Researcher: The target is a pyridoxamine 5'-phosphate oxidase N-terminal domain-containing protein from Eubacteriales, possibly just one domain of it. Its sequence: MAKITSEMREFVKREHCLVATADQDGCPNLAVKGSTMVIDEETLAFGELRSGKTYHNIIKNPLVLMVAANLYKRTGYRFLGEAKLITEGILADRFAEMFATMGNPHPLAVVQVKVKEIFDLRGKRLE
The starting binder is a nanobody of 113 residues: DVQLVESGGGLVQPGGSLRLSCAASESISDWFFTAWYRQGPGEQRELVAVIAPKDNTKYADSVKGRFTISRDNAKNMVYLLMSNLRPEDTAVYYCNRDGRDPWGQGTQVTVSS

A model of the two together, with the target as the first chain:
Amino acid sequence: MAKITSEMREFVKREHCLVATADQDGCPNLAVKGSTMVIDEETLAFGELRSGKTYHNIIKNPLVLMVAANLYKRTGYRFLGEAKLITEGILADRFAEMFATMGNPHPLAVVQVKVKEIFDLRGKRLE
Amino acid sequence: DVQLVESGGGLVQPGGSLRLSCAASESISDWFFTAWYRQGPGEQRELVAVIAPKDNTKYADSVKGRFTISRDNAKNMVYLLMSNLRPEDTAVYYCNRDGRDPWGQGTQVTVSS
């Protein structure tokens, strides 16, 4: 299992994050997920507000690629992992509280991603 | 156990500025959000400003344009820069992690001529 370092955690918290998903036929989708954060040394998560393409792709194909990047400095990470949709429990409650405090709607779900592999922006495997 | 220590309060004239600081005893990098709250005499505690991942921020309408929340993860510090202070800003100010216990002692801000 890949291990998310504290440097990666800080980077994810600070930088823009995108999530790539695909349907069963491999048709890709890319979306910005502003609430993305590292939950533990193997896990990223973000809140999903809408029943859109990311949500539906994950239901049918849980393999996702998450990217955190600073394009100015040309630094970042790619996280290949497997997604689960979480609608209740402590993690869901914490995201709901954060969204409510920020004045956002209650999330439809929290997407929890268990990381399998980590790469730099050039595709070099780090973990 | 996280320890939160607010500081930087004081007596200031209307129109003045203060910067409040919140020192955490451990890394703030795994916090979902950090927020400043305030409580005036005989009032309920109210949200003033919040900072969330990607430095997304939100402010109470009463302080928009006058207050700025920020953080320095390397120093485990969260700040509230207060400008153009008014008597109505008089309160004890608290910083808080994720809206949850524990709460610090707070720092008093008094805006008075």
């Amino acid at each position: 299992m890949a291990k998310i370092t504290s440097e990666m955690r800080e980077f994810v918290k600070r930088e823009h994050c995108l999530v790539a998903t695909a349907d069963q036929d491999g048709c890709p989708n890319l979306a910005v997920k502003g609430s993305t954060m590292v939950i533990d040394e193997e896990t990223l998560a973000f809140g999903e507000l809408r029943s859109g393409k990311t949500y539906h792709n994950i239901i049918k194909n849980p393999l996702v690629l998450m990217v955190a990047a600073n394009l100015y400095k040309r630094t970042g990470y790619r996280f290949l992992g497997e997604a689960k949709l979480i609608t209740e429990g402590i993690l869901a409650d914490r995201f709901a509280e954060m969204f409510a405090t920020m004045g956002n709607p209650h999330p439809l779900a929290v997407v929890q991603v268990k990381v399998k592999e980590i790469f730099d922006l050039r595709g070099k495997r780090l973990e | 156990d996280v320890q939160l220590v607010e500081s930087g309060g004081g007596l200031v004239q209307p129109g003045g500025s203060l910067r409040l600081s919140c020192a955490a005893s451990e890394s703030i990098s795994d916090w979902f959000f950090t927020a400043w709250y305030r409580q005036g005499p005989g009032e309920q505690r109210e949200l003033v400003a919040v900072i969330a991942p990607k430095d997304n921020t939100k402010y109470a309408d009463s302080v928009k344009g006058r207050f700025t929340i920020s953080r320095d993860n390397a120093k485990n510090m969260v700040y509230l820069l207060m400008s153009n202070l008014r008597p109505e800003d008089t309160a004890v100010y608290y910083c808080n992690r994720d809206g949850r216990d524990p709460w610090g002692q707070g720092t008093q801000v008094t805006v008075s001529s």
Where does the binder sit?

Modeller: On two helical stretches of the target, E10 to R14 and L91 to M102, and on the strand residues M37 and I39 beside them. The surface mixes greasy side chains (M37, L91, F95, M98) with charged ones (E10, K13, R94, E97). In the starting design, CDR1 and CDR2 make most of the contacts, while CDR3 adds charged ones near R94 and E97. Both chains are numbered sequentially from their first residue. All of this, structures and outcomes alike, is computed by a prediction model; no experiment has tested it.

Researcher: Start with F32W in CDR1, which swaps one aromatic for a larger one. Up, down, or flat: predicted binding after this mutation?

Modeller: Down, by a large margin, so the starting design remains the parent. There, F32 is modelled against the target's M37, L91, R94, F95 and M98, a mostly greasy patch. The mutant has no reliable predicted pose, so its contacts can't be read. Perhaps the bulkier ring doesn't fit among the neighbours it has here.

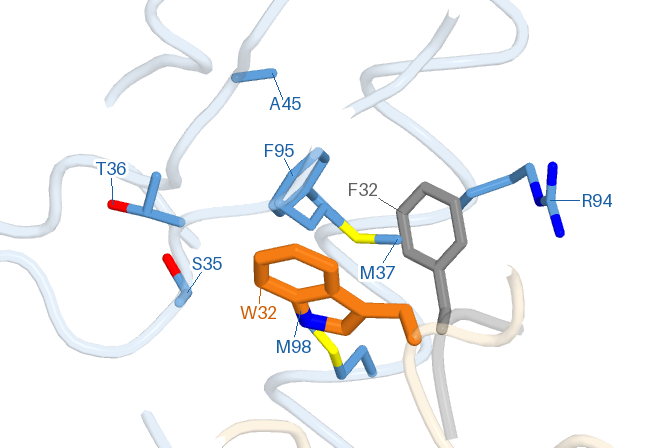
F32W, with the old side chain in gray, the new one in orange and the target's residues, including M37, R94, F95 and M98, in blue; the mutant is laid onto the earlier design's pose. Throughout, dashed lines are the polar contacts of just the one model drawn; a bond that most other predictions lack is treated as absent in the text.

Researcher: Next, a triple mutant: W31F in CDR1, with K54G and N56R in CDR2. Would these mutations help or hurt the predicted interaction with the target?

Modeller: Hurt, badly; the parent stays. W31 gives the target's K13 only a backbone hydrogen bond, and N56 has little contact. K54 does far more: its side chain hydrogen-bonds to the backbone of V12 and T36 and lies against E15, C17 and G34, while its backbone pairs with that of K13. Glycine has no side chain to do this, which may explain much of the loss, but the three mutations can't be separated.

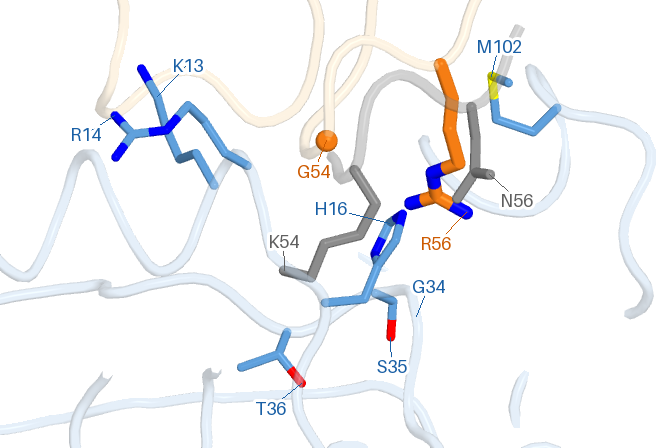
K54G and N56R, near the target's K13, R14, G34, T36 and M102.

Researcher: Now S27D in CDR1 with G99H in CDR3. Will the target be bound less tightly after these mutations?

Modeller: No, about equally tightly, by prediction, so the parent is kept. Position 27 has no steady contact with the target before or after. H99 gains a hydrogen bond to the target's E97 and lies against it, where G99 made only slight contact. Meanwhile the binder's S29 loses its hydrogen bond to E10. The gain and the loss may roughly cancel.

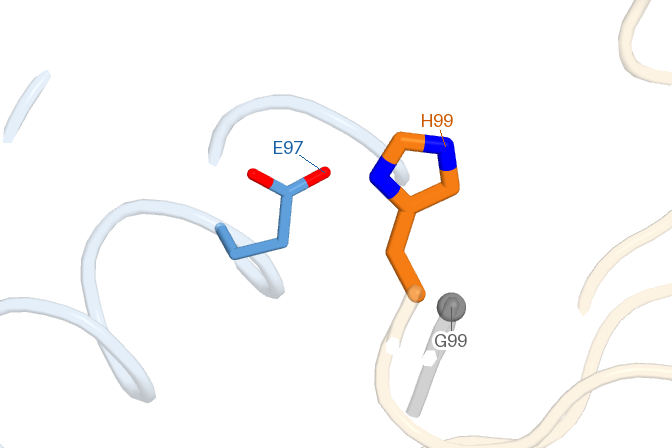
G99H, beside the target's E97.

Researcher: Another triple: D30W in CDR1, K54F in CDR2 and D98W in CDR3. Would this mutant be preferred over the parent for engaging the target?

Modeller: No, the parent is predicted to bind much better. D30 has only slight contact with the target's R9, K13 and M37, but D98 forms a salt bridge with R94, and K54 has the hydrogen bonds already described. Tryptophan and phenylalanine carry no charge and can't replace those polar links. That is a likely reason, though the model gives no dependable pose and the shares can't be divided.

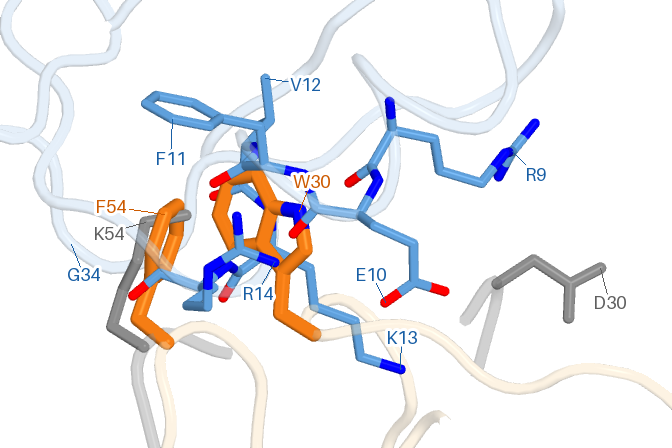
D30W and K54F, laid onto the earlier design's pose, near the target's R9, E10, V12, K13 and G34.

Researcher: I would like to ask, if you don't mind, whether A52G, a single mutation in CDR2, is bad news for the predicted binding.

Modeller: Yes, very bad news, and the parent is unchanged. A52 lies against the target's M98 and M102, and this mutation removes just its methyl group. Glycine offers less greasy surface and also makes the loop more flexible; either could matter. With no trustworthy pose for the mutant, the contacts can't say which.

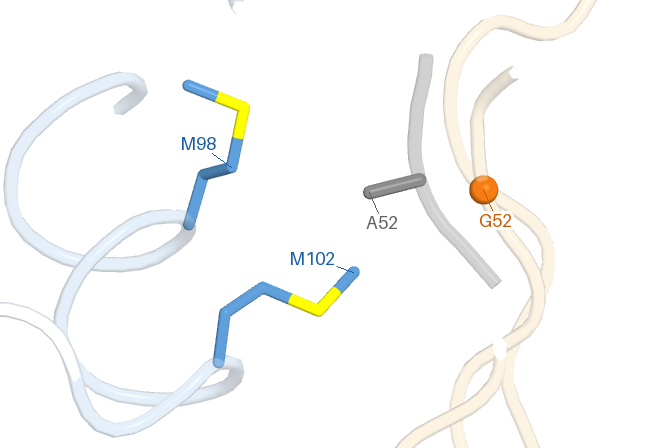
A52G, facing the target's M98 and M102.

Researcher: I would be grateful to learn whether K58R, at the end of CDR2, is expected to keep, gain or lose binding.

Modeller: Likely to gain binding, plainly, so this mutant becomes the parent. K58 lies against the target's M102 and G103. R58 keeps both contacts, and its side chain adds a hydrogen bond to the backbone of T101. The charge is the same, so the extra bond is the likeliest source of the gain.

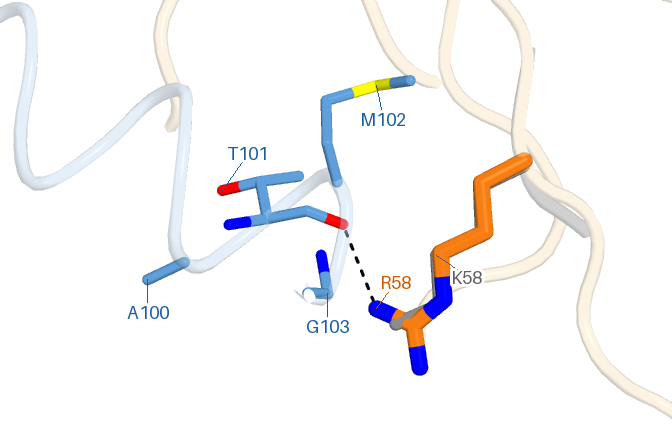
K58R, near the target's A100, T101, M102 and G103.

Researcher: On that parent, try W31F and F32W in CDR1 with P53Q in CDR2. Up, down, or flat?

Modeller: Up, by a large predicted margin, and all three mutations are carried forward. W32 covers the same residues as F32: M37, I39, L91, R94, F95 and M98. F31 loses the backbone hydrogen bond to the target's K13. Q53 gives up M98 but now lies against K13 as well as M37. Elsewhere, the binder's D30 gains a salt bridge with K13, and R71 no longer sits near that like charge. Better charge pairing around K13 may contribute, but no single mutation can be credited. F32W did poorly alone in the starting design, so its neighbours probably matter.

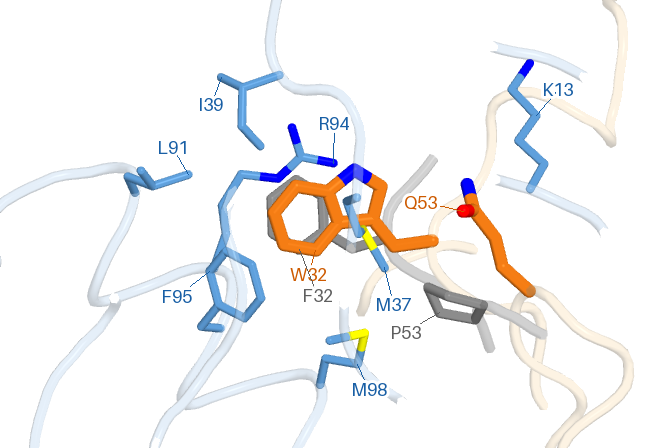
F32W and P53Q, near the target's K13, M37, L91, R94, F95 and M98.

Researcher: Now S29Y in CDR1, with Q53F and R58M in CDR2. Would they help or hurt?

Modeller: Hurt, severely, according to the model; the parent holds. S29 bonds to the target's K13 through its backbone, Q53 lies against K13 and M37, and R58 holds the backbone of T101. Methionine can't be expected to replace that last hydrogen bond, and phenylalanine puts a greasy ring near a charged lysine. Either may contribute, but the mutant has no clear pose.

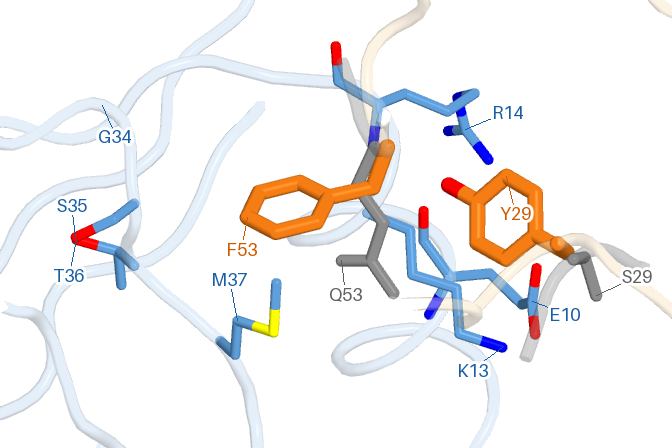
S29Y and Q53F, laid onto the earlier design's pose, near the target's E10, K13, S35 and M37.

Researcher: What about W32F in CDR1, K54S in CDR2 and D98S in CDR3? Will the target be bound less tightly?

Modeller: Yes, much less tightly, by prediction, so the parent stands. K54 now also reaches the backbone of the target's E15, and D98 still pairs with R94. Serine is short and uncharged, so it probably can't do either job. W32F also trims the ring on the greasy patch. The pose is too uncertain to apportion the damage.

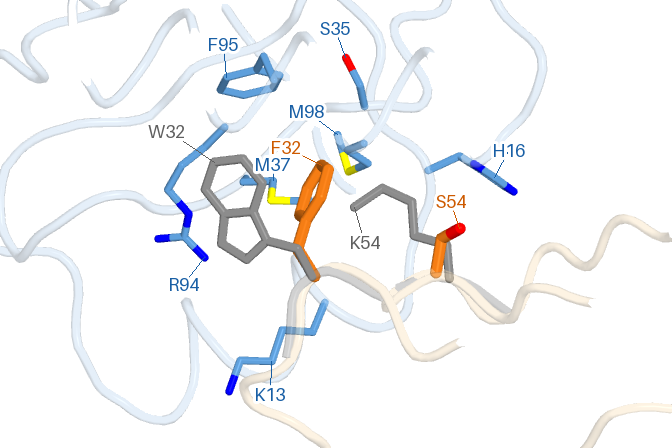
W32F and K54S, laid onto the earlier design's pose, near the target's K13, H16, M37, R94 and M98.

Researcher: Staying within CDR2: K54S, N56D and R58G. Would this mutant be preferred over the parent?

Modeller: No, the parent is predicted to be far better. N56 has only light contact with the target's H16, G34 and M102. The other two mutations shorten or remove side chains that hydrogen-bond to the target's backbone, K54 at V12, E15 and T36, and R58 at T101. Losing those bonds is a reasonable explanation, though no firm pose confirms it.

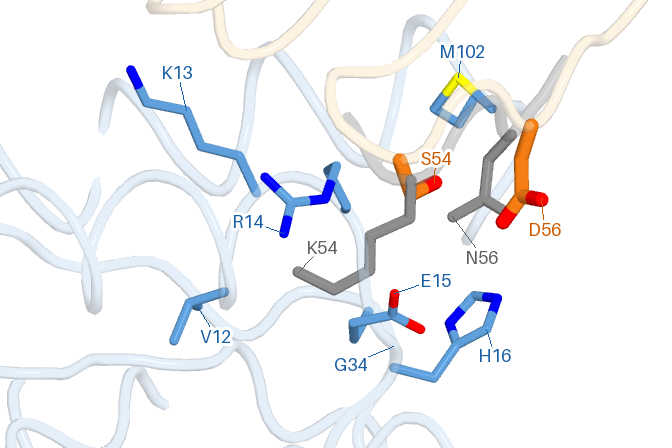
K54S and N56D, laid onto the earlier design's pose, near the target's V12, K13, E15, H16 and G34.

Researcher: I would like to ask whether N56M and R58K in CDR2, with D101G in CDR3, are bad news.

Modeller: Neither good nor bad; predicted binding is about level, and the parent is retained. M56 settles against the target's H16 and G34. K58 keeps M102 but loses G103 and the hydrogen bond to T101, and K54 loses its bond to the backbone of E15. Position 101 has no steady contact either way. The new greasy contact may offset the lost polar ones.

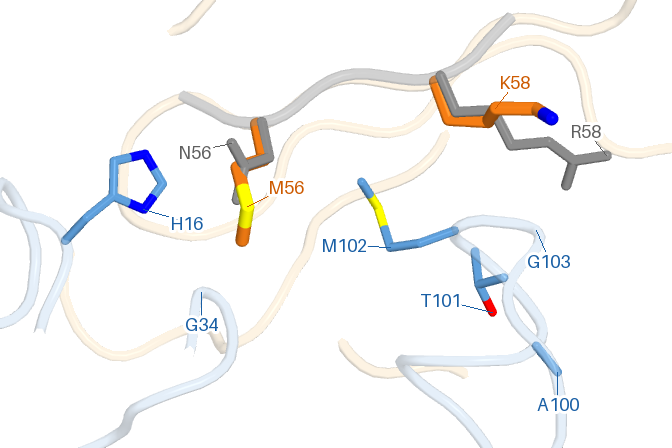
N56M and R58K, near the target's H16, G34, T101, M102 and G103.

Researcher: Are S29A and F33M, both in CDR1, expected to keep, gain or lose binding?

Modeller: Likely to lose binding, heavily, so the parent continues. S29 bonds to the target's K13 through its backbone, which alanine also has. F33 lies against E97, M98 and T101, and methionine there is greasy but lacks the flat ring. The lost ring is therefore the likelier problem, but the two mutations come together and no confident pose settles it.

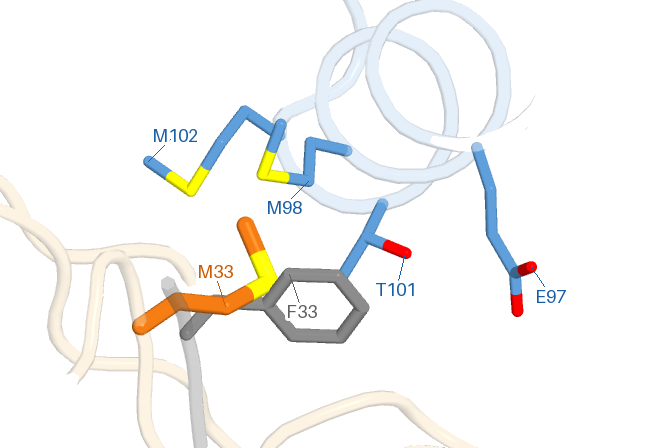
F33M, near the target's E97, M98, T101 and M102.

Researcher: Three more in CDR1: D30E, W32Q and A35Q. Up, down, or flat?

Modeller: Down, by a wide predicted margin; the parent remains. E30 keeps the salt bridge with the target's K13, and position 35 only grazes T101 before and after. Q32, however, merely grazes M37, R94 and M98, losing the broad contact that W32 has. The whole pose shifts too, and F33 loses E97. A polar side chain probably suits this greasy patch poorly.

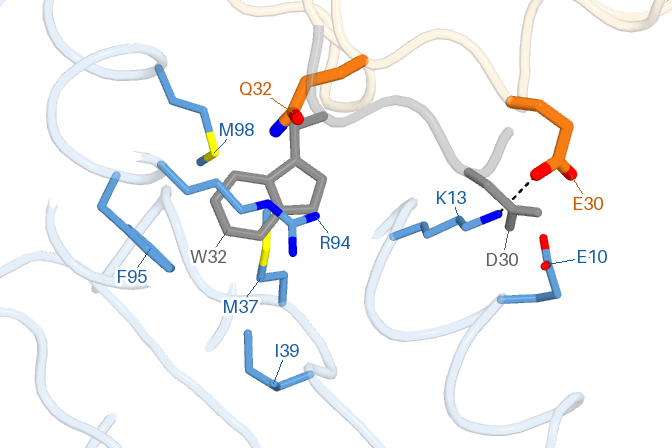
D30E and W32Q, near the target's E10, K13, M37, R94, F95 and M98.

Researcher: Now T57L in CDR2 with R100K in CDR3. Would these help or hurt?

Modeller: Help, plainly, by prediction, and this double mutant becomes the parent. The contacts don't show why. L57 grazes the target's M102 just as T57 does, and K100 is still a positive charge near R94. The binder's L47 and A52 even lose contacts, with T101 and M102 respectively. The credit can't be assigned to either mutation.

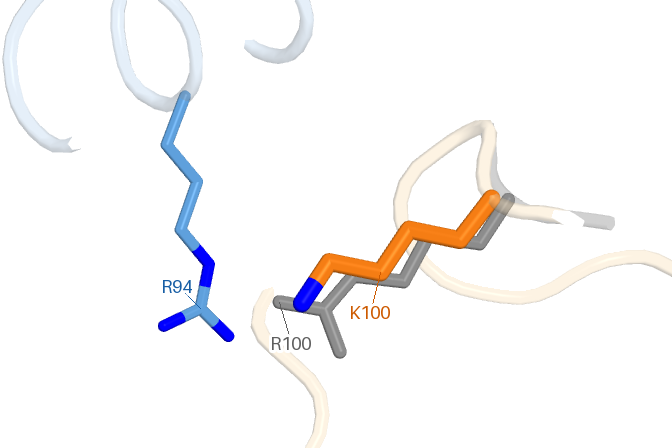
R100K, near the target's R94.

Researcher: On the new parent, W32F in CDR1 with Q53V and R58K in CDR2. Will the target be bound less tightly?

Modeller: Yes, far less tightly, the model predicts, so the parent is not replaced. F32 loses the target's I39 and L91. V53 trades K13 for S35 and M98, and K58 loses the hydrogen bond to T101. D30 also swaps its salt bridge with K13 for one with R9. The smaller ring and the lost polar contacts may add up, but no one mutation is isolated.

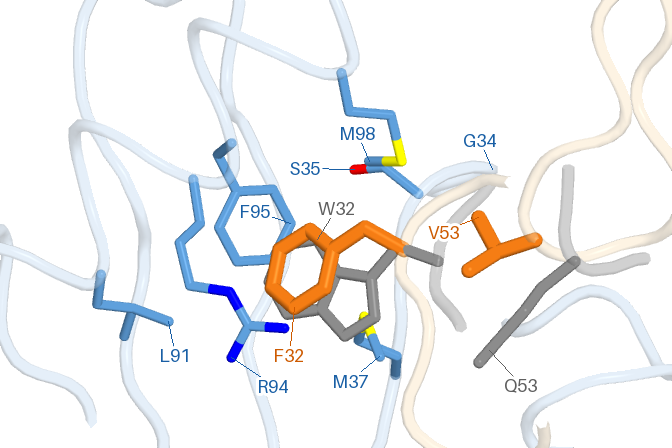
W32F and Q53V, near the target's G34, S35, M37, L91, F95 and M98.

Researcher: And K54Q alone, in CDR2: would this mutant be preferred over the parent?

Modeller: No, the parent is predicted to bind far better. Q54 keeps its hydrogen bonds to the backbone of the target's V12 and T36, and its backbone still pairs with K13. It loses the bond to E15 and the contact with G34. Glutamine is shorter and uncharged, so this spot near E15 probably favors lysine's reach and charge.

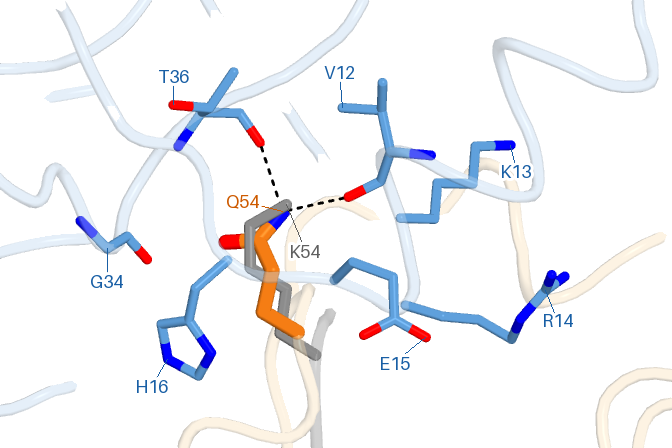
K54Q, near the target's V12, K13, E15, H16, G34 and T36.

Researcher: So which design is the best overall?

Modeller: The parent from T57L and R100K, predicted to be far better than the start. It also carries K58R, W31F, F32W and P53Q: DVQLVESGGGLVQPGGSLRLSCAASESISDFWFTAWYRQGPGEQRELVAVIAQKDNLRYADSVKGRFTISRDNAKNMVYLLMSNLRPEDTAVYYCNRDGKDPWGQGTQVTVSS

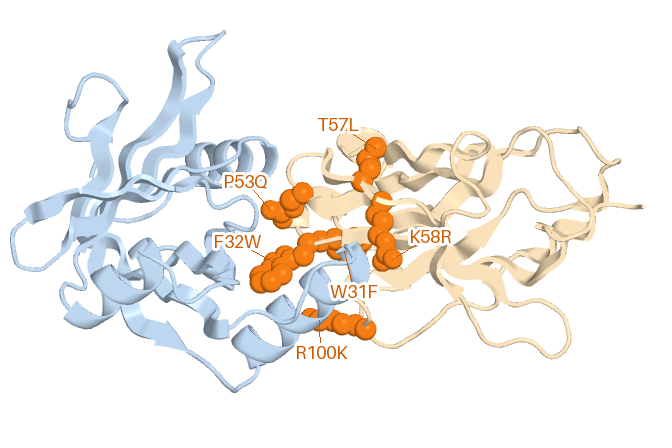
The whole complex, with the target in pale blue, the binder in pale orange and the side chains that differ from the start as orange spheres.

Researcher: What does this target want from a binder?

Modeller: The predictions favor a greasy, aromatic centre with well-placed charges around it. At 32, a large aromatic should cover M37, L91, F95 and M98; tryptophan works in the best design, but only alongside other changes, and glutamine looks poor. Phenylalanine at 33 seems worth keeping, though F33M is tested only with S29A.

At 54, keep lysine: K54Q fails on its own, and the glycine, phenylalanine and serine mutants fail in company. At 52, keep alanine, since glycine alone is costly. At 58, arginine is favored for its bond to T101; lysine is tolerated in one combination, while glycine and methionine appear only in losing ones.

Acids suit D30, facing K13, and D98, facing R94, although D98 is never tested alone. At 53, glutamine belongs to the best design, and phenylalanine and valine appear only in losing mutants. Above all, avoid trimming or neutralizing side chains that hold the target's backbone or pair with its charges.